# Reading an antibody interface on a DUF4325 domain

A phenylalanine projects from a helix lined with charged residues, offering an aromatic ring on an otherwise largely polar surface. It belongs to the target, a DUF4325 domain-containing protein from Candidatus Peregrinibacteria, and the binder facing it is an antibody Fv.

Target sequence: MILLMRNFGEKLDSRPAGREAWLAMQPRLREISPEEKMTLDFDGVLLLTPSFADEFVTRLLTEYPQRVILKSTNRNVTVQKTLEFLRETWERKPDMQ

Starting Fv: VH: QVQLQQSDAELVKPGASVKISCKASGYTFTDWNMHWAKQKPEQGLEWIGYINPGDGDTKYNEKFKGKATLTADKSSSTAYMQLNSLTSEDSAVYFCKRGALLHWGQGTTLTVSS VL: DIQMTQSPASLSVSVGETVTITCRASENIDFMFAWYQQKQGKSPQLLVYADGLLRDGVPSRFSGSGSGTQYSLKINSLQSEDFGSYYCQHTDKDGSTFGGGTRLEIK

In silico complex, binder last:
């Protein structure tokens, strides 16, 4: 499954927005098979705050261990900085493409 | 279950060198940088630098260049910090850290006394 | 290098009071920021980071706020187990800088 994060907006910049994105994904997440991986593609995202990323990315990594791939994380410096900072709080290095 | 086990306290004379070890377990040793920090009893924390255990790349706080040398041994999952030309100003507790934020070793007390 | 100016250096307060500790960065650090608690004889422990995220297990009486160059840690209804030292930190790929610390003593 491939998710374009820009589908939630070009600026992913609040905890409430992260919560809304998380809730919007629940129907799709309930349908994925146990072997299926999820790719989060950050191409076209202009801003990502730690609170948005914590509500969505951190939560997804926690609830679906070893099933999450982060892609295009270095296209925007703000996105890259936020994800590199939050990685310091994660238990495992996420799969990166 | 990340654990960082540091070597025992050291009592050394001025002018000597010391090598402090930090043995890592519970994670893939080469996936995070190993950071080091200094804390004196009545002073705050100071960042010393980090090493990437995968390729040996290092970054130092300018204040500690020439004082500290960071190395890592992938086969034993152990990071090392050597401190040279010791003075009383080097007396402190030294911590290793997996990455910049979350996991700290228990600390190694260094006392430099004549 | 980024410098972190932490204040106050020490506080003596009673259980149940509300405490605020501040850090000022010498330039915009874009939430690349953390607060630590350190009990005497122990390693620092991450409390609050970034734009107000709490580490798992940290009581909700702890909160972080701020942006840009100024960040605050607030402790509501101080408990006896909250005394100790508190440190702020800026960190990124180029290194880390800690604030000077705040010693919180129970009156």
């Amino acid at each position: 499954m491939i998710l374009l994060m820009r589908n939630f907006g070009e600026k992913l910049d609040s905890r409430p927005a992260g919560r809304e994105a998380w809730l919007a994904m629940q129907p799709r997440l309930r349908e994925i098979s146990p072997e299926e991986k999820m790719t989060l593609d950050f191409d076209g995202v202009l801003l990502l705050t730690p609170s948005f990323a914590d509500e969505f990315v951190t939560r997804l990594l926690t609830e679906y261990p070893q099933r999450v791939i982060l892609k295009s994380t270095n296209r925007n410096v703000t996105v890259q900085k936020t994800l590199e900072f939050l990685r310091e709080t994660w238990e495992r290095k996420p799969d990166m493409q | 279950q990340v654990q960082l086990q540091q070597s025992d306290a050291e009592l050394v004379k001025p002018g000597a060198s010391v090598k402090i070890s930090c043995k890592a377990s519970g994670y893939t040793f080469t996936d995070w940088n190993m950071h080091w920090a200094k804390q004196k009893p009545e002073q705050g924390l100071e960042w010393i630098g980090y090493i990437n255990p995968g390729d040996g790349d290092t970054k130092y706080n300018e204040k500690f260049k020439g004082k500290a040398t960071l190395t890592a041994d992938k086969s034993s999952s152990t990071a090392y910090m050597q401190l040279n030309s010791l003075t009383s100003e080097d007396s402190a507790v030294y911590f290793c850290k997996r990455g910049a934020l979350l996991h700290w070793g228990q600390g190694t007390t260094l006392t430099v006394s004549s | 290098d980024i410098q972190m100016t932490q204040s106050p250096a020490s506080l003596s307060v009673s259980v149940g009071e509300t405490v605020t500790i501040t850090c000022r960065a010498s330039e915009n650090i874009d939430f690349m920021f953390a607060w630590y608690q350190q009990k005497q004889g122990k390693s620092p422990q991450l409390l609050v980071y970034a734009d107000g995220l709490l580490r798992d297990g940290v009581p909700s009486r702890f909160s972080g706020s701020g942006s840009g160059t100024q960040y605050s840690l607030k402790i509501n209804s101080l408990q006896s187990e909250d005394f100790g030292s508190y440190y702020c930190q800026h960190t990124d790929k180029d290194g880390s800088t800690f604030g000077g610390g705040t010693r919180l003593e129970i009156k």

Every structure and every effect on binding here is a computer prediction, not a measurement. Numbering is sequential along each chain rather than by an antibody scheme, and residues without a heavy-chain or light-chain label belong to the target.

At the start, the light chain covers F85 and the neighbouring helix at P50, S51 and D54. The heavy chain also touches F85 and continues along the stretch from R87 to K93. Each mutant is made from the running best and compared with it.

## Light-chain F33L + T91E

This pair, in CDR-L1 and CDR-L3, is predicted to diminish binding. Light-chain F33 only grazes F85, and the leucine has no steady contact. Light-chain T91 gives up its packing on F85, while the glutamate forms a salt bridge and a backbone hydrogen bond with K81. Contacts with K81, T89 and E91 disappear elsewhere, so the new charge pair may not repay the lost packing. The starting design stays.

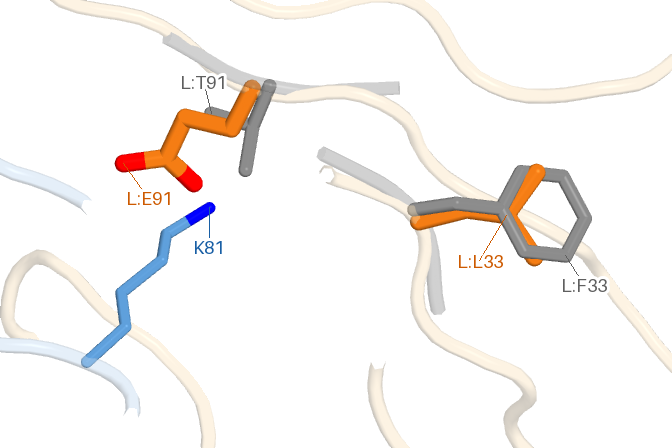
Light-chain T91E + F33L near K81, with the old binder laid onto the new pose and, as in all close-ups, old side chains gray, new ones orange and target residues blue. Each close-up shows one of several predicted models, with close polar atoms joined by dashes; a bond that most other predictions lack is treated as absent in the text.

## Heavy-chain D31E + light-chain T91G

Predicted binding is reduced with these two substitutions, and both are dropped. In CDR-H1, heavy-chain E31 repeats the aspartate's backbone hydrogen bond to R87 and its packing on K93. Light-chain G91 hardly reaches F85, and light-chain Y49 also loses contact with that ring. Glycine may loosen CDR-L3, although the effects of the two changes cannot be separated.

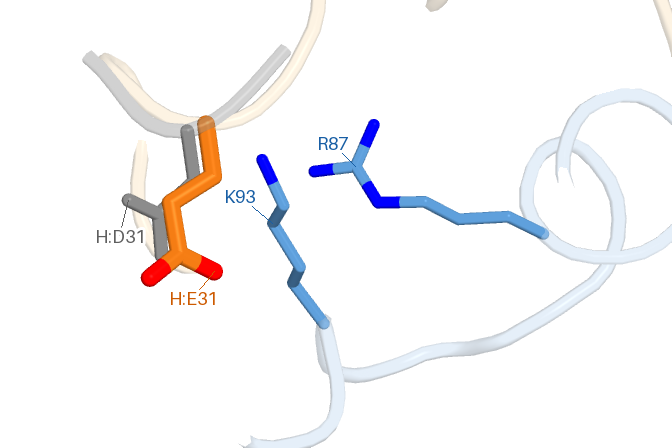
Heavy-chain D31E beside R87 and K93.

## Heavy-chain L101W + light-chain D51F

This double mutant is far inferior by the score and is discarded. Heavy-chain L101 in CDR-H3 lies against F85 and E88, while light-chain D51 in CDR-L2 packs on P50 and S51 and hydrogen-bonds to both the side chain and backbone of S51. With the two aromatics, the complex cannot be placed reliably. Crowding at either position or loss of the hydrogen bonds could be responsible.

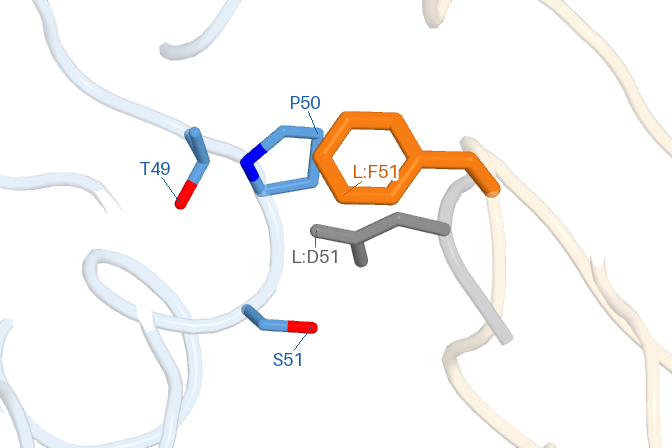
Light-chain D51F laid onto the earlier design's pose, near T49, P50 and S51.

## Light-chain L53R

Arginine at this CDR-L2 position reduces predicted binding. The leucine rests on P50, S51 and D54, whereas the arginine retains only D54, forming a salt bridge but bringing its positive charge close to R15. Light-chain D51 gains a salt bridge to R15 yet loses its P50 packing and its bond to the S51 backbone, and light-chain A50 leaves F85. Two salt bridges apparently do not make up for the loop's close fit, so leucine stays.

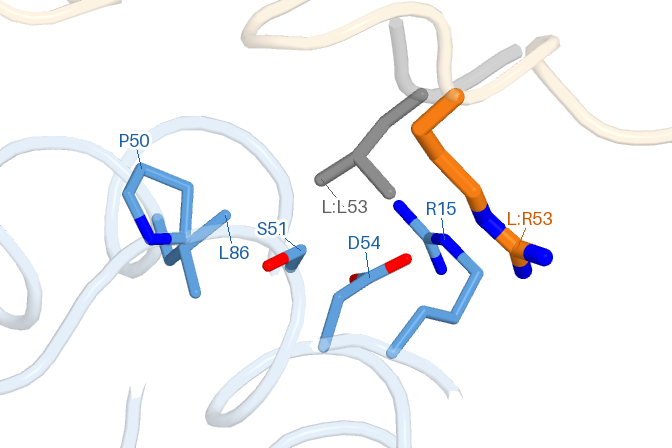
Light-chain L53R among R15, P50, S51, D54 and L86.

## Light-chain M32Q + T91S

Together these are predicted to boost binding, and the mutant becomes the running best. In CDR-L1, light-chain Q32 packs on K81 and F85 as the methionine does, with an amide that may better suit a lysine neighbour. Light-chain D30 gains packing on K81, while heavy-chain D31 loses its bond to R87. Light-chain S91 only brushes F85, so the threonine's packing there seems dispensable. Neither substitution can be credited alone.

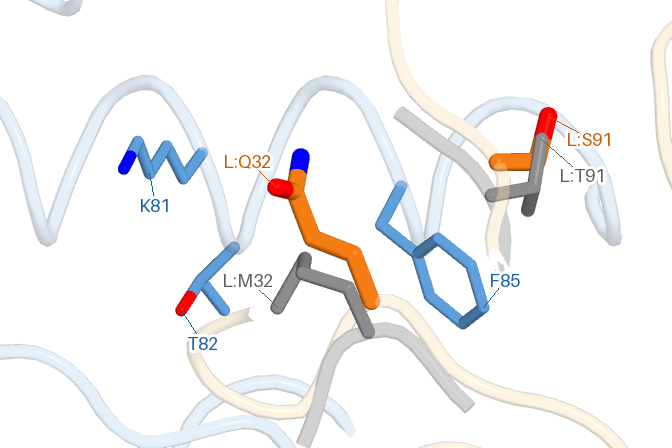
Light-chain M32Q + T91S with K81, T82 and F85.

## Light-chain A50V

Predicted binding falls sharply with this CDR-L2 substitution, which is rejected. Light-chain A50 touches both P50 and F85, bridging two target helices, and the valine mutant has no dependable pose. The likely reason is space: a gap that suits one methyl group may not admit a branched side chain.

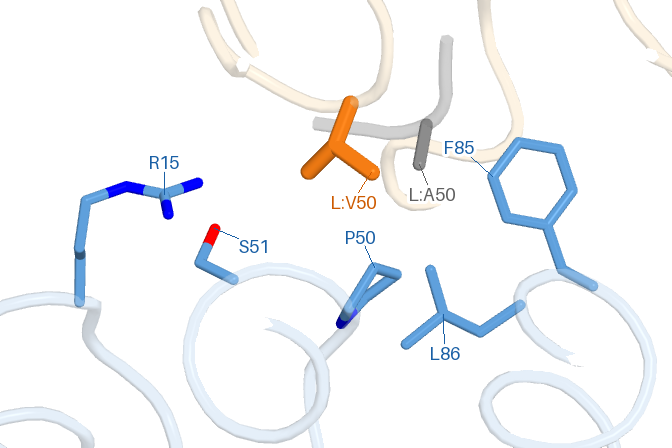
Light-chain A50V amid R15, P50, S51, F85 and L86.

## Light-chain D51Y

Tyrosine here is predicted to diminish binding greatly, and the aspartate is kept. The compact carboxylate is well suited to accepting hydrogen bonds from S51, near the start of a helix where backbone amides are exposed. The tyrosine mutant yields no trustworthy placement. Presumably its hydroxyl, at the far end of a ring, cannot reproduce that geometry.

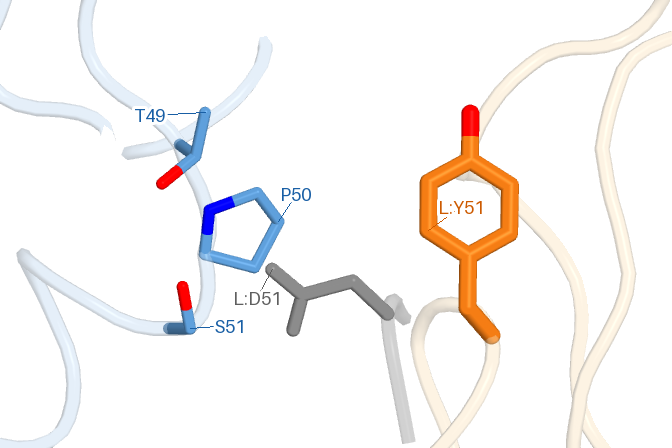
Light-chain D51Y near T49, P50 and S51.

## Light-chain Y49H

This framework substitution, just before CDR-L2, is much inferior by the score and is not kept. Light-chain Y49 spans F85, L86 and T89 in the running best, while histidine reaches F85 and T89 but misses L86. A smaller, more polar ring probably covers this hydrophobic patch less well, though one lost contact hardly explains so large a drop.

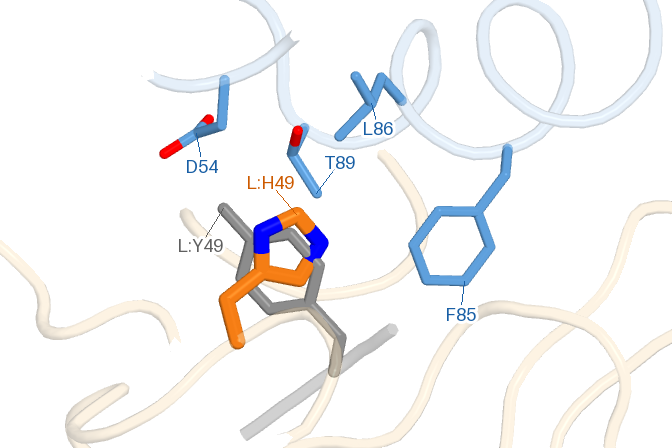
Light-chain Y49H with D54, F85, L86 and T89.

## Light-chain D51R

Reversing the charge strongly reduces predicted binding, so the running best stands. The aspartate's contacts with P50 and S51 give way to an uncertain pose. Arginine is long and donates hydrogen bonds where the carboxylate accepts them. With phenylalanine and tyrosine also faring badly, the position appears to need a short acceptor, although size and chemistry change together in all three.

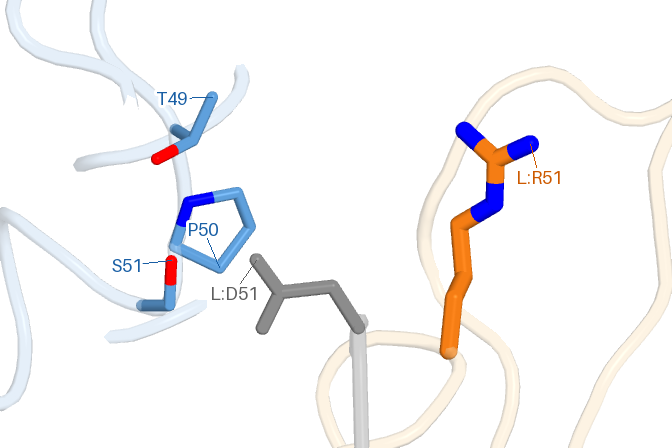
Light-chain D51R near T49, P50 and S51.

## Heavy-chain R98Y

Tyrosine at the base of CDR-H3 is predicted to diminish binding and is set aside. Heavy-chain R98 hydrogen-bonds to the backbone of W90 and E91, residues the tyrosine only skims. A flexible arginine with several donors seems better suited than a rigid ring to the carbonyls just beyond the helix end.

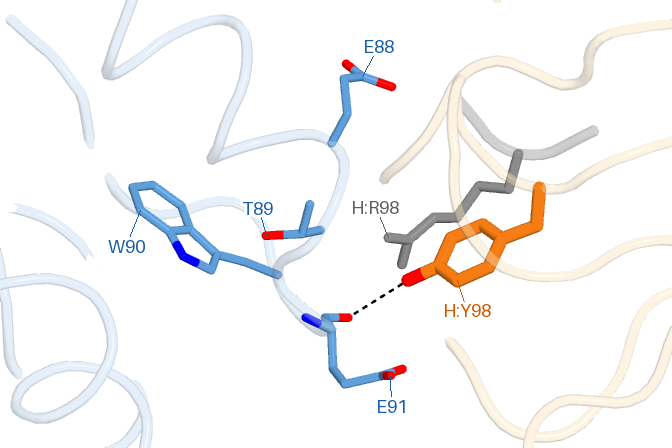
Heavy-chain R98Y facing E88, T89, W90 and E91.

## Heavy-chain L102V

Predicted binding is improved by this CDR-H3 substitution, which joins the running best. Leucine and valine both pack on T89, so the contacts do not explain the gain. The shorter, beta-branched residue may simply suit the loop's conformation.

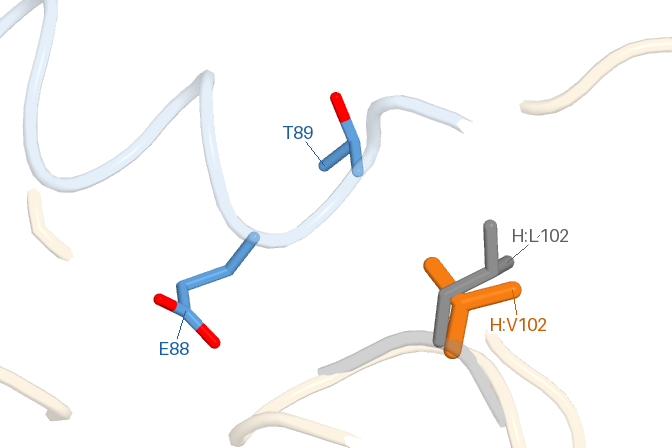
Heavy-chain L102V next to E88 and T89.

## Heavy-chain W32Y

This exchange of aromatics in CDR-H1 is inferior by the score, and tryptophan is retained. Heavy-chain W32 spreads across R87, W90, R92 and K93. The tyrosine adds hydrogen bonds to the backbone of R87 and W90 but packs only on R87 and R92. Broad coverage of this loop seems to be worth more than the added bonds.

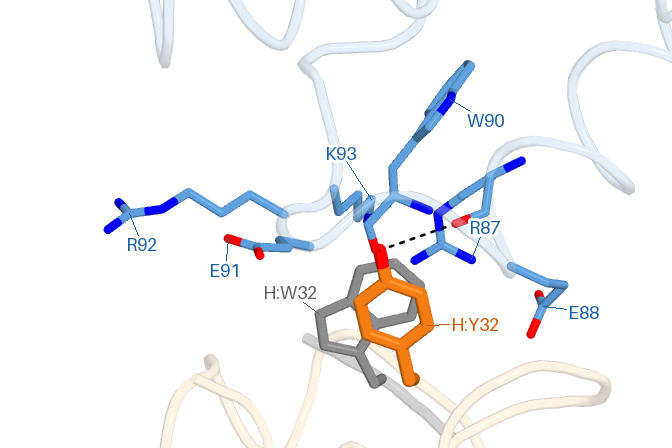
Heavy-chain W32Y against the segment from R87 to K93.

## Light-chain L53P

Proline brings a large reduction in predicted binding and is rejected. It abandons the leucine's contacts with P50, S51 and D54 and touches F85 instead, in a shifted pose. The losses extend to heavy-chain W32 on W90, heavy-chain A100 on E88 and light-chain D30 on K81. Removing the leucine's packing while constraining the backbone may unseat CDR-L2, and the Fv with it.

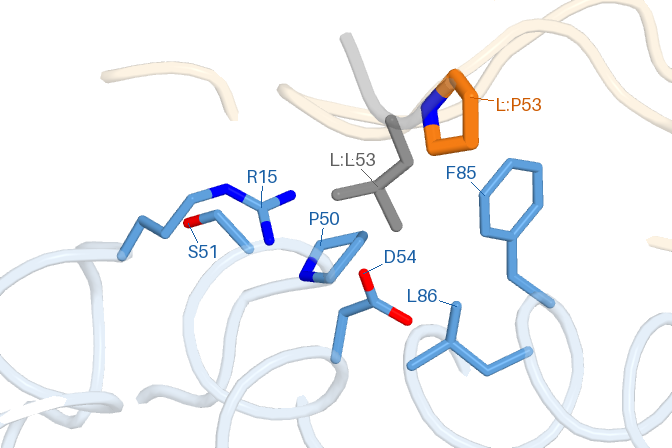
Light-chain L53P with R15, P50, S51, D54, F85 and L86.

## Heavy-chain G54E

Predicted binding is essentially unchanged by this CDR-H2 substitution, and it is not carried forward. Neither glycine nor glutamate makes lasting contact with the target, so the new charge has no partner there. Heavy-chain W32 loses its packing on W90, at no evident cost.

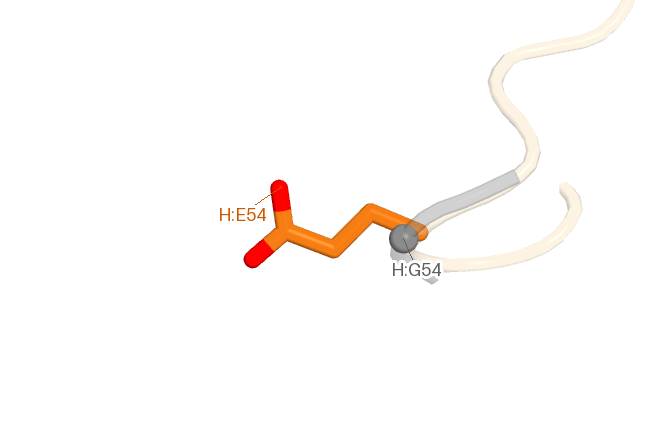
Heavy-chain G54E, with no target residue close enough to be drawn.

## Light-chain D30Y

This CDR-L1 mutant is superior by the score and takes over as the running best. Light-chain D30 packs on K81 and forms a salt bridge with it. The tyrosine gives up the bridge but lies against both K81 and V77, plausibly covering the lysine's aliphatic stem along with the valine.

The heavy chain adjusts too, which may contribute. Heavy-chain R98 gains a salt bridge to E91, heavy-chain W32 trades R87 and R92 for E88 and E91, and heavy-chain D31 leaves K93.

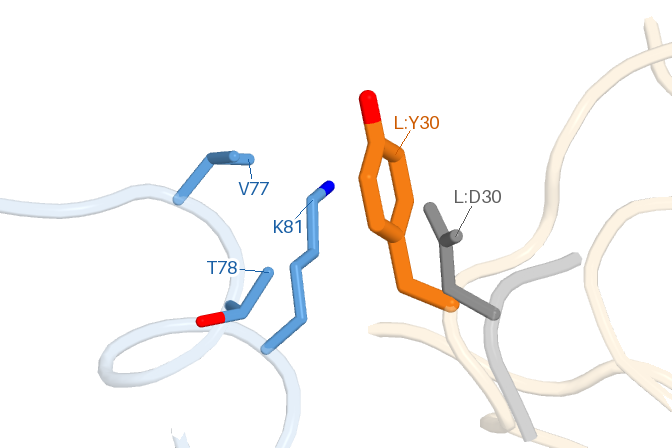
Light-chain D30Y alongside V77, T78 and K81.

## Heavy-chain Y27P + light-chain S91I

The combination is predicted to diminish binding, and neither change is kept. Heavy-chain Y27 in CDR-H1 has a faint contact with E91 that proline lacks, and light-chain I91 gets no more purchase on F85 than the serine does. Heavy-chain D31 gains a backbone hydrogen bond to K93, but heavy-chain R98 loses its salt bridge to E91. That loss may matter, though it cannot be assigned to either substitution.

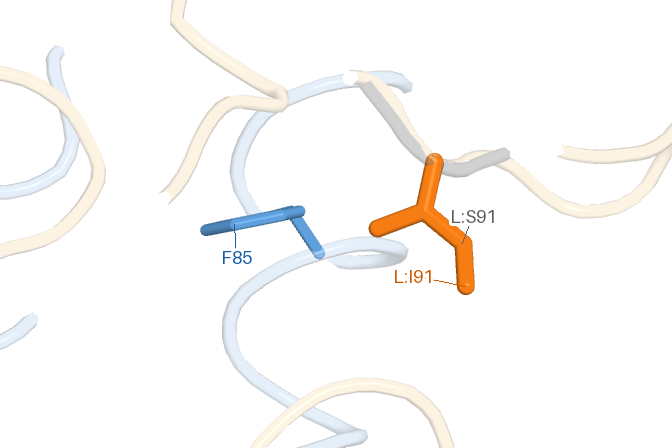
Light-chain S91I near F85.

## Light-chain L53S

With serine, predicted binding is greatly reduced, leaving the running best in place. The leucine's packing on P50, S51 and D54 is exchanged for a hydrogen bond to R15. Light-chain Y49 gains a hydrogen bond to D54 but comes off T89. As with arginine and proline, the leucine's full footprint is lost, suggesting that the position needs its nonpolar shape.

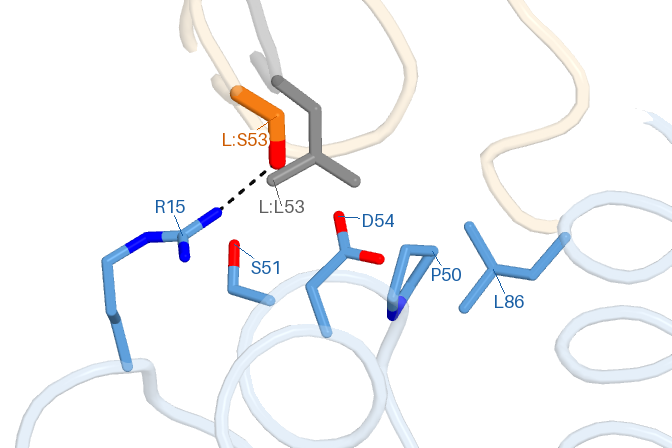
Light-chain L53S among R15, P50, S51, D54 and L86.

## The overall best design

The best design carries heavy-chain L102V and light-chain D30Y + M32Q + T91S. Its predicted binding is far better than that of the starting Fv, and its interface is modelled with confidence.

Final Fv: VH: QVQLQQSDAELVKPGASVKISCKASGYTFTDWNMHWAKQKPEQGLEWIGYINPGDGDTKYNEKFKGKATLTADKSSSTAYMQLNSLTSEDSAVYFCKRGALVHWGQGTTLTVSS VL: DIQMTQSPASLSVSVGETVTITCRASENIYFQFAWYQQKQGKSPQLLVYADGLLRDGVPSRFSGSGSGTQYSLKINSLQSEDFGSYYCQHSDKDGSTFGGGTRLEIK

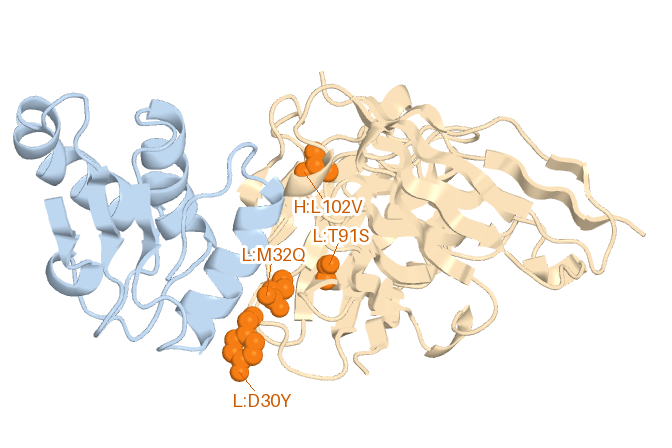
The final complex, with the target pale blue, the binder pale orange and side chains that differ from the start as orange spheres.

## What this target wants from a binder

The predictions favor a close fit across F85 and the P50 helix, carried by light-chain residues 49, 50, 51 and 53. These call for a tyrosine spanning F85, L86 and T89, a small alanine between P50 and F85, an aspartate accepting hydrogen bonds from S51, and a leucine over P50, S51 and D54.

Around K81, they favor an aromatic at light-chain 30 that also reaches V77. Light-chain Q32, which hydrogen-bonds to the K81 backbone in the final model, is favored in combination with light-chain S91.

On the heavy-chain side, the preference is for a broad tryptophan at 32 against the W90 loop, an arginine at 98 to engage E91, and valine over leucine at 102. Heavy-chain A100 and L101 complete the modelled interface at E88 and F85, although neither is tested alone.

The predictions argue against adding bulk at light-chain 50 or 51, putting proline at light-chain 53, or shrinking the rings at light-chain 49 and heavy-chain 32. They also warn against trading packing for a new salt bridge or hydrogen bond, an exchange that repeatedly accompanies weaker predicted binding on this surface.